The target is a DUF930 domain-containing protein from Ancylobacter: MIRATRMLSEQALDSPRSRGLRRSLATLAGDERMAQLCDLEAMEQVQAWNASFQPDRLVDYALSDTRMEGDTLVAHGGAFRSRRQWYEISFRCELDPSQRKVIGFAFHVGEAIPRDEWAIDNLAASR

Our starting binder is a nanobody, numbered sequentially along its chain: QVQLQESGGGLVQPGGSLRLSCAASGTIFGIYSMGWYRQAPGKERELVASINYAGNAEYAESVEGRFTISRDNVKNTLYLQMNSLKPEDTAMYYCRDESSGSWGQGTQVTVSS

Predicted complex (target, then binder):
């Protein structure tokens, strides 16, 4: 796994363009807020790692369920969409005790997922 | 639950332009993109354009350079400007909020010579 040295989701949320997103996240509670914060961090980290990716959707449970390990959300079988193609991703996302910000992150980008597997994995509504 | 309503479709000659609108109730952007999809008769629904929370846009190759996706944060409205329309662009066009998975009802675009 690649270990992030700087958390990117907090910076993304501080942008004036993210006002609606901050309001949306503030209305979520528990697991939904945590999952969305981690998915945002994952997409930002993937793009920062390799600029050829432009992630625009992520399903953290696409290939297998996520797990909580204390304040860490673990996605062993996630998928993200970039440039109309789905790719495998796994990540570990550490949250602060208030579950309001990501404080640690590690990830691995896997293979492109063949299109004939997208419906099985609940990826893309292009069908 | 987000509700989406498309408008702006119609009949246009090849080379013409249309602007689609998608009015959204509720939160228009979560952490994921919003997008325009289209479905021609007998074909699968395909992503045409998407725009994320930061304003970064992505396009299908078949429409790049001709279509422009944009968002008005004050009106909670997503737009698709379609220029240089071709008969191959004929389809039902759908707005989607990827965060909620919600779809609009669709608006028909017909490009005929």
């Amino acid at each position: 796994m690649i270990r992030a040295t700087r958390m990117l989701s907090e910076q993304a949320l501080d942008s004036p363009r993210s006002r609606g997103l901050r309001r949306s996240l503030a209305t979520l509670a528990g697991d939904e807020r945590m999952a969305q914060l981690c998915d945002l961090e994952a997409m930002e980290q993937v793009q920062a790692w390799n600029a050829s990716f432009q992630p625009d959707r992520l399903v953290d449970y696409a290939l297998s369920d996520t797990r909580m390990e204390g304040d860490t959300l673990v996605a062993h079988g996630g998928a993200f969409r970039s440039r109309r193609q789905w790719y495998e991703i796994s990540f570990r996302c550490e949250l602060d005790p208030s579950q309001r910000k990501v404080i640690g992150f590690a990830f691995h980008v896997g293979e492109a997922i063949p299109r004939d597997e997208w419906a099985i994995d609940n990826l893309a509504a292009s069908r | 639950q987000v509700q989406l309503q498309e408008s702006g479709g119609g009949l246009v000659q090849p080379g013409g332009s249309l602007r689609l609108s998608c009015a959204a109730s509720g939160t228009i952007f979560g952490i994921y993109s919003m997008g325009w999809y289209r479905q021609a008769p007998g074909k699968e629904r395909e992503l045409v354009a998407s725009i994320n929370y930061a304003g970064n846009a992505e396009y299908a190759e078949s429409v790049e350079g001709r279509f422009t996706i944009s968002r008005d944060n004050v009106k909670n409205t997503l737009y698709l400007q379609m220029n240089s329309l071709k008969p191959e662009d004929t389809a039902m066009y759908y707005c989607r909020d990827e965060s909620s998975g919600s779809w609009g009802q669709g608006t028909q675009v017909t490009v005929s010579s």

All the structures and binding changes here are computational predictions, not experimental observations.

## Variant 1: positions 53 and 96

We begin with proline in place of the binder's Tyr53 and tryptophan in place of Arg96, and get a predicted loss. Tyr53 rests against the target's Ala12, Leu21 and Leu40 and hydrogen-bonds to Glu44, while the binder's Arg96 sits near a like charge, target Arg57. The variant has no reliable binding pose. Losing the aromatic ring may outweigh any relief of repulsion, but we cannot separate the mutations.

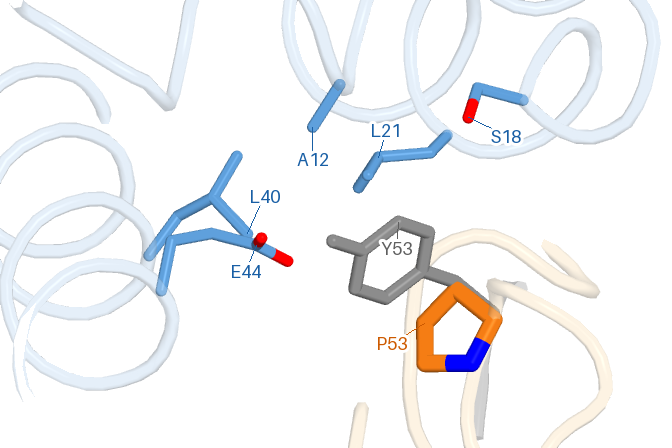
Proline (orange) in place of Tyr53 (gray), overlaid on the baseline pose, with target Ala12, Leu21, Leu40 and Glu44 (blue). Each close-up shows one of several predicted models, with close polar atoms joined by dashes; the text follows the consensus of the predictions, so the two can differ.

## Variant 2: positions 32 and 58

Histidine in place of Tyr32, with valine in place of Glu58, is predicted to destabilize the complex. Tyr32, in CDR1, hydrogen-bonds to the target's Asp39 and Leu58 backbone and lies against Met43 and Arg57. Glu58, in CDR2, touches target Arg83. The new contacts are uncertain, but histidine may be too short to do tyrosine's job.

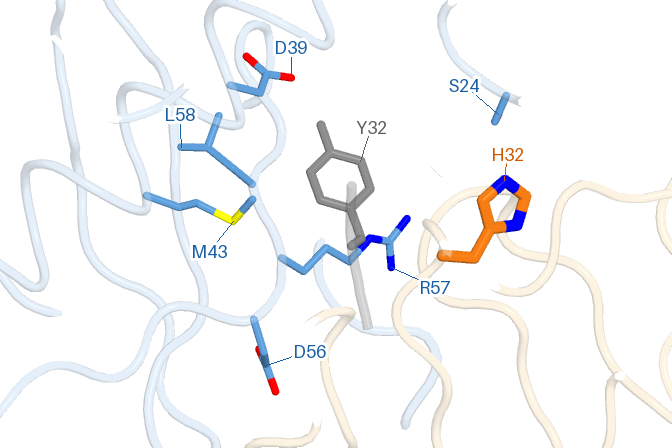
Histidine in place of Tyr32, overlaid on the baseline pose, with target Asp39, Met43, Arg57 and Leu58.

## Variant 3: position 27

Tryptophan in place of Thr27 leaves predicted binding essentially unchanged. This CDR1 threonine touches only target Ser24, and the indole reaches Gly20 and Arg23 too, while binder Leu47 loses a backbone hydrogen bond to target Arg84. More contact need not help, and the baseline stays.

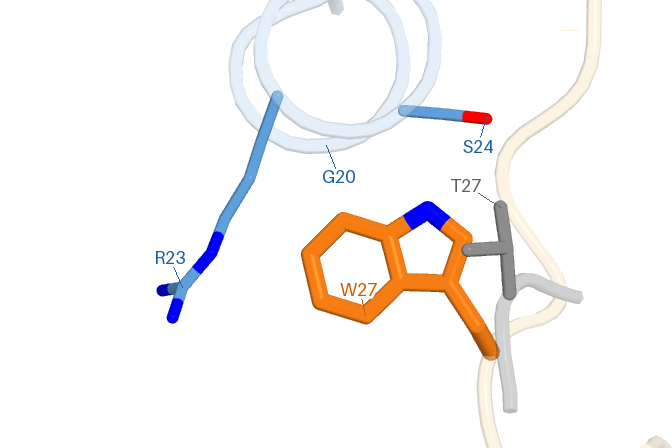
Tryptophan in place of Thr27, with target Gly20, Arg23 and Ser24.

## Variant 4: position 27

With asparagine in place of Thr27, we see a predicted loss. The binder can no longer be placed with confidence, which threonine's modest contact with target Ser24 does not readily explain.

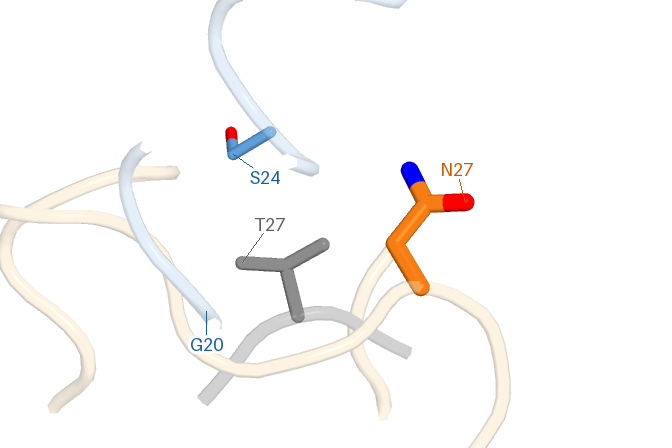
Asparagine in place of Thr27, overlaid on the baseline pose, with target Gly20 and Ser24.

## Variant 5: position 53

Aspartate in place of Tyr53 is predicted to destabilize the complex. No dependable pose emerges, so we reason from the old contacts: a short carboxylate would cover the target's Leu21 and Leu40 poorly and might repel Glu44.

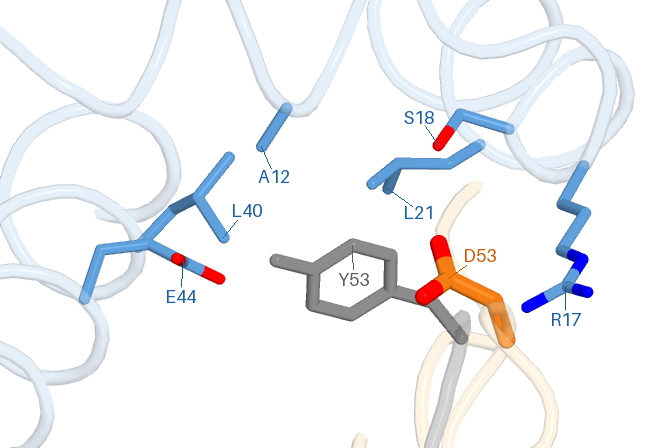
Aspartate in place of Tyr53, overlaid on the baseline pose, with target Leu21, Leu40 and Glu44.

## Variant 6: positions 33 and 58

Tryptophan in place of Ser33 and lysine in place of Glu58 together give a predicted loss. Ser33 lies backbone to backbone with target Asp56, where an indole may not fit. Lysine would remove Glu58's repulsion with that same aspartate, but bring positive charge toward target Arg83. Without a trustworthy pose, either mutation could be responsible.

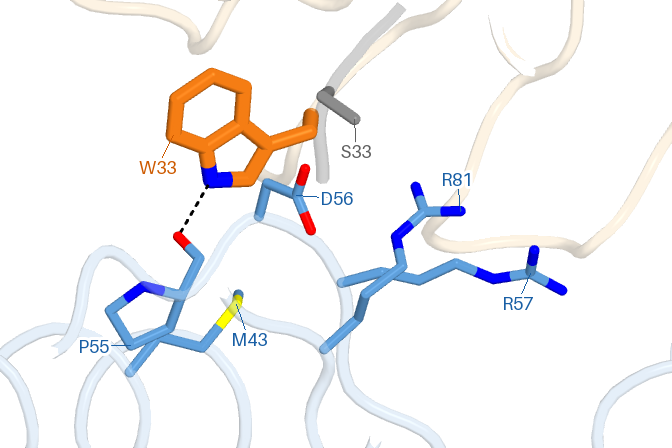
Tryptophan in place of Ser33, with target Asp56, Arg57 and Arg81.

## Variant 7: position 53

Asparagine in place of Tyr53 brings a predicted loss, and the pose is unresolved. Since a neutral side chain also falls short, aspartate's charge is probably not the whole story. The target's Ala12, Leu21 and Leu40 seem to need the ring's broad surface.

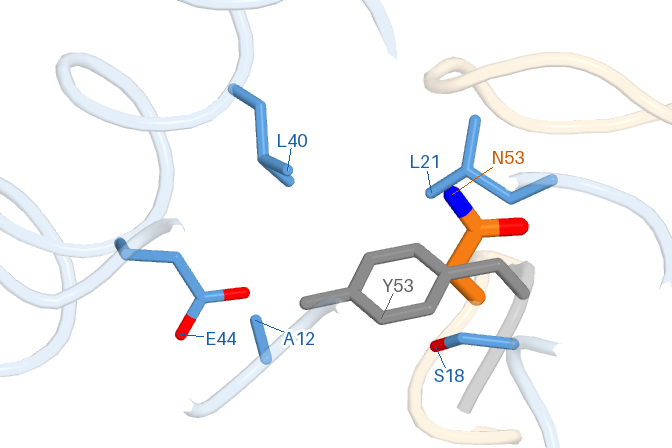
Asparagine in place of Tyr53, with target Ala12, Leu21, Leu40 and Glu44.

## Variant 8: position 98

In CDR3, arginine in place of Glu98 is predicted to destabilize the complex. The glutamate forms salt bridges with the target's Arg57 and Arg81. We have no firm pose for the variant, but reversing the charge presumably turns attraction into repulsion.

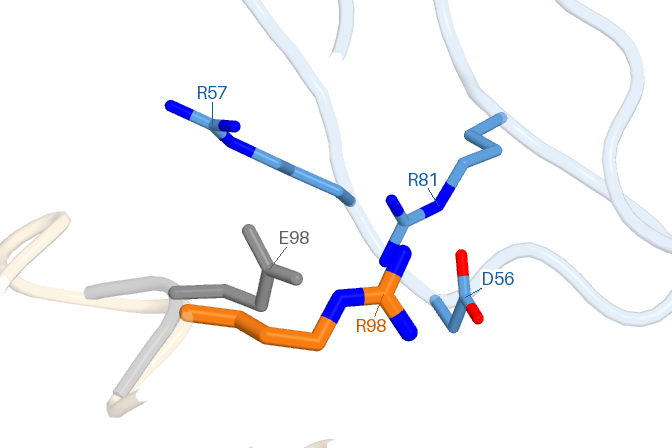
Arginine in place of Glu98, overlaid on the baseline pose, with target Arg57 and Arg81.

## Variant 9: position 33

Alanine in place of Ser33 gives a predicted gain. It keeps the packing and backbone pairing with target Asp56 but gives up the hydroxyl's hydrogen bond, and binder Leu47 loses its bond to target Arg84. These contacts do not explain the gain, though a methyl group may be easier to bury than a hydroxyl. This becomes our baseline.

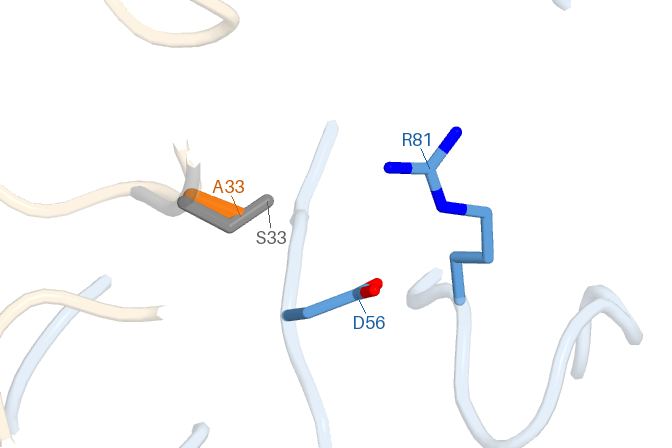
Alanine in place of Ser33, with target Asp56 and Arg81.

## Variant 10: positions 27 and 54

Glutamine in place of Thr27, with arginine in place of Ala54, is predicted to stabilize the complex. Arg54, in CDR2, keeps alanine's backbone hydrogen bond to target Arg17 and adds a salt bridge to Glu44. Gln27 only grazes target Gly20 and Ser24, where the baseline's threonine has no steady contact. Elsewhere, binder Asn52 and Tyr59 gain contacts, while Tyr53 leaves target Ala12. The salt bridge is a plausible cause, but is not tested alone. Both mutations carry forward.

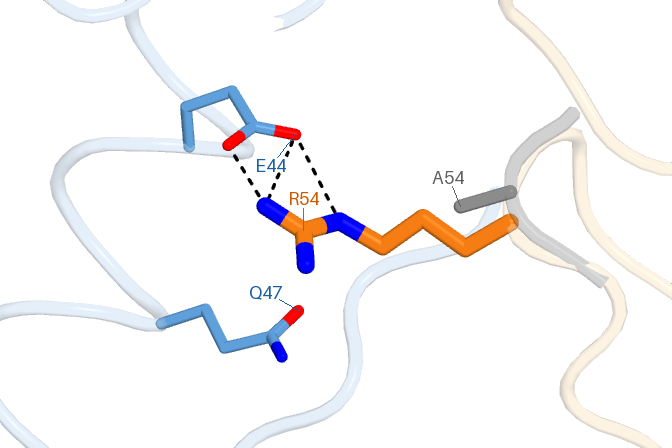
Arginine in place of Ala54, with target Glu44 and Gln47.

## Variant 11: position 54

Put lysine in place of Arg54, and the result is a predicted gain. The salt bridge to target Glu44 remains, and a hydrogen bond to Gln47 replaces the one to Arg17, although the binder's new Asn52 and Tyr59 contacts lapse. Lysine's compact charged tip may suit this spot better. It joins the baseline.

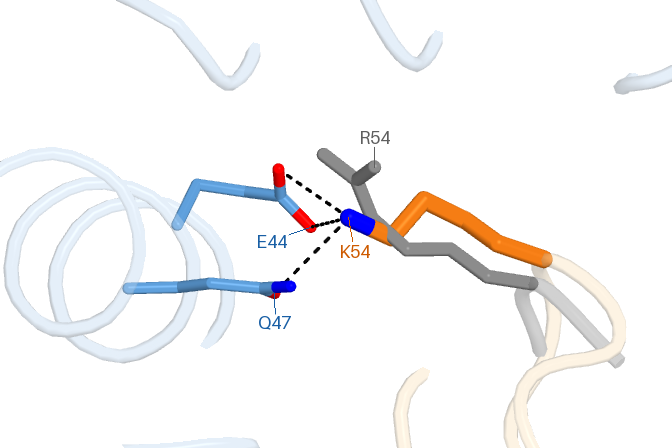
Lysine in place of Arg54, with target Glu44 and Gln47.

## Variant 12: positions 58 and 98

Aspartate in place of both Glu58 and Glu98 is predicted to stabilize the complex. Residue 58 stays against target Arg83, but moves its salt bridge from Arg83 to Arg84 and releases Gln54. Asp98 still bridges target Arg57 and Arg81. The backbones of binder Ala57 and Tyr59 gain hydrogen bonds to target Gln54 and Arg84, respectively, so shorter acids may let the surfaces settle closer. We keep both, without knowing which matters more.

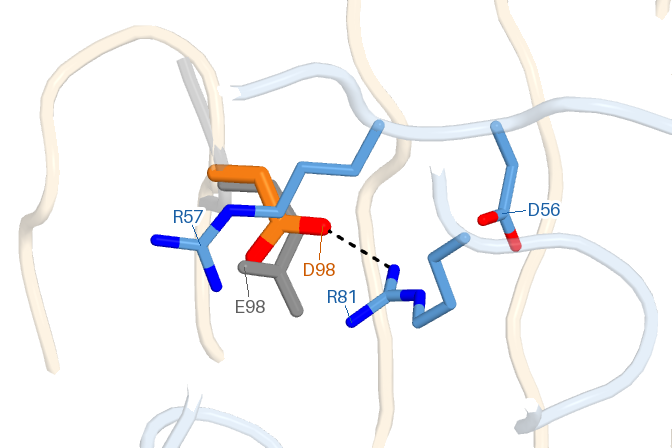
Aspartate in place of Glu98, with target Asp56, Arg57 and Arg81.

## Variant 13: positions 30 and 57

Phenylalanine in place of Gly30, plus threonine in place of Ala57, produces a large predicted loss. Like glycine, Phe30 only brushes target Leu21 and Ser24, and Thr57 keeps the backbone bond to target Gln54. Their surroundings change, however: binder Ile28 and Phe29 shift their contacts, and Ile31 leaves target Asp39 and Met43. CDR1 may need glycine's flexibility, though threonine could contribute.

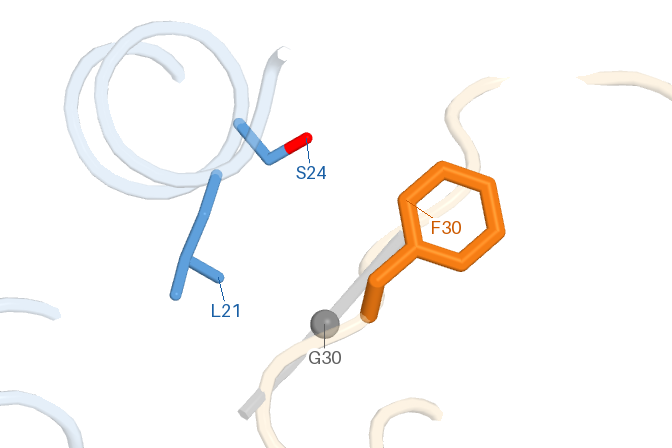
Phenylalanine in place of Gly30, with target Leu21 and Ser24.

## Variant 14: positions 29 and 59

Histidine in place of Phe29 and glutamine in place of Tyr59 are predicted to destabilize the complex severely. Phe29 lies against target Gly20, and the two aromatic residues hydrogen-bond through their backbones to target Ser24 and Arg84, respectively. Their rings may help position those backbones, but the variant offers no reliable pose to check.

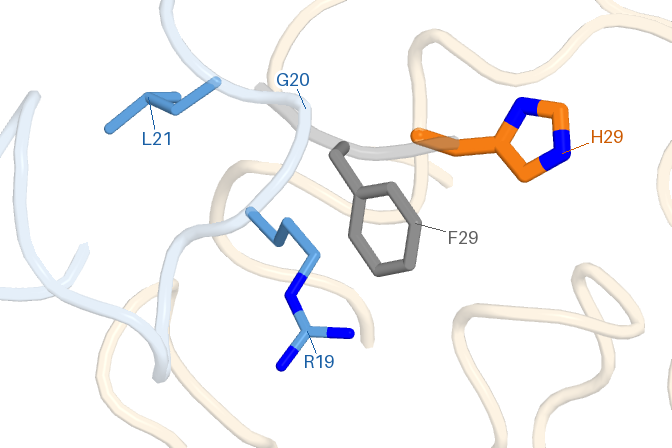
Histidine in place of Phe29, overlaid on the baseline pose, with target Arg19, Gly20 and Leu21.

## Variant 15: positions 32 and 56

With lysine in place of Tyr32 and glycine in place of Asn56, the predicted loss is large, and the pose uncertain. Lysine could in principle pair with target Asp39, but lacks a flat ring to lay against Met43, Arg57 and Leu58. Glycine may also forfeit asparagine's contact with target Gln54.

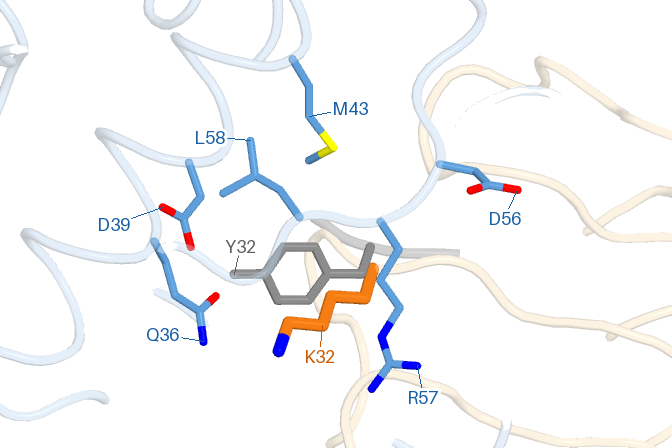
Lysine in place of Tyr32, with target Asp39, Met43, Arg57 and Leu58.

## Variant 16: position 33

Lysine in place of Ala33 is predicted to destabilize the complex greatly, leaving no convincing pose. Target Asp56 might look like a good partner for a positive charge, but alanine bonds to its backbone. A long side chain probably obstructs that close approach.

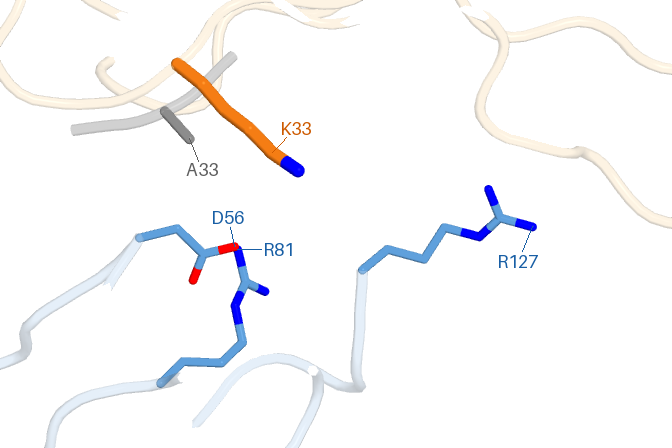
Lysine in place of Ala33, with target Asp56, Arg81 and Arg127.

## Variant 17: position 31

For lysine in place of Ile31, we find a large predicted loss. Isoleucine nestles among the target's Leu21, Gln36, Asp39, Leu40 and Met43. Lysine loses Leu40 and makes no salt bridge with Asp39, while binder Phe29 and Ala57 lose backbone hydrogen bonds. The likely cost is burying a charge in a largely nonpolar site.

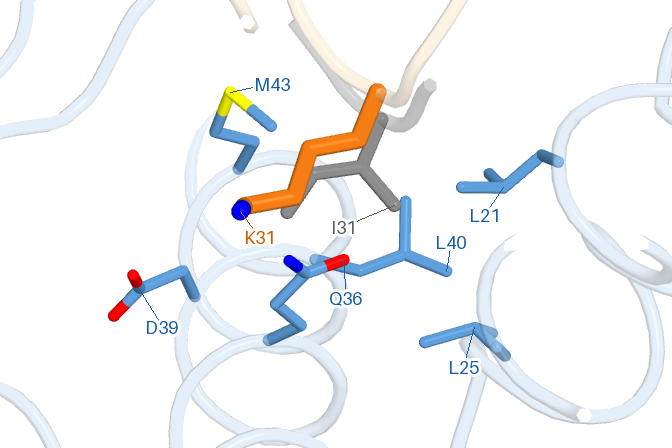
Lysine in place of Ile31, with target Leu21, Gln36, Asp39, Leu40 and Met43.

## Variant 18: positions 30 and 98

Phenylalanine in place of Gly30, with glutamate in place of Asp98, is predicted to destabilize the complex sharply. Glu98 retains both salt bridges and adds a backbone bond to target Arg57, while Phe30 presses on target Ser24. But binder Phe29 loses its bond to that serine, and Tyr53 leaves target Ala12 and Leu21. Both Phe30 variants disturb other contacts, which casts suspicion on it, though neither isolates it.

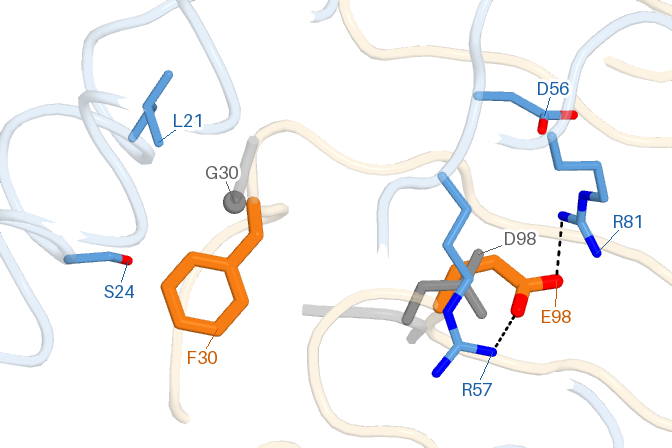
Phenylalanine in place of Gly30 and glutamate in place of Asp98, with target Leu21, Ser24, Arg57 and Arg81.

## Variant 19: positions 33 and 58

Tyrosine in place of Ala33 and lysine in place of Asp58 yield a large predicted loss. The binder finds no dependable pose. Tyrosine may crowd target Asp56, and lysine would face target Arg83 and Arg84 with a like charge instead of a salt bridge.

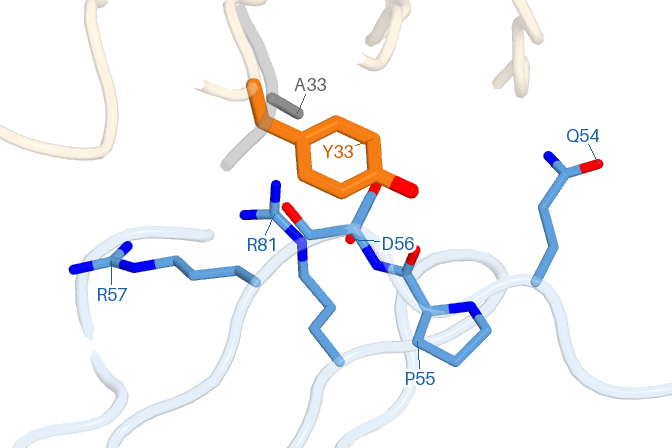
Tyrosine in place of Ala33, overlaid on the baseline pose, with target Asp56, Arg57 and Arg81.

## What the predictions favor

The best design is variant 12, a large predicted gain over the start, with a confidently modelled interface. It carries Gln27, Ala33, Lys54, Asp58 and Asp98: QVQLQESGGGLVQPGGSLRLSCAASGQIFGIYAMGWYRQAPGKERELVASINYKGNADYAESVEGRFTISRDNVKNTLYLQMNSLKPEDTAMYYCRDDSSGSWGQGTQVTVSS

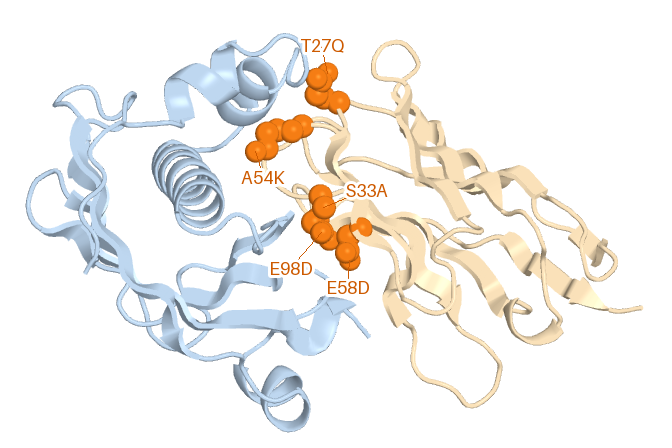
The final complex, with the target pale blue, the binder pale orange and the mutated side chains as orange spheres.

So what does this target want? The predictions favor a nonpolar and aromatic core, the binder's Ile31, Tyr32 and Tyr53, covering target Leu21, Leu40 and Met43, with the tyrosines hydrogen-bonding to target Asp39 and Glu44. Beside it, they favor a small residue at binder position 33, alanine above all those tried, pairing backbones with target Asp56.

Around that core, they favor complementary charges: lysine at 54 for target Glu44 and Gln47, and aspartates at 58 and 98, tested together, for the target's arginines. Binder position 27 appears peripheral, though asparagine there is disfavored.

The predictions argue against small polar residues at binder position 53, bulk at 33, and positive charge at 31 or 98. More tentatively, because the evidence comes from paired mutations, they favor keeping Phe29, Gly30 and Tyr59, and avoiding lysine at 58.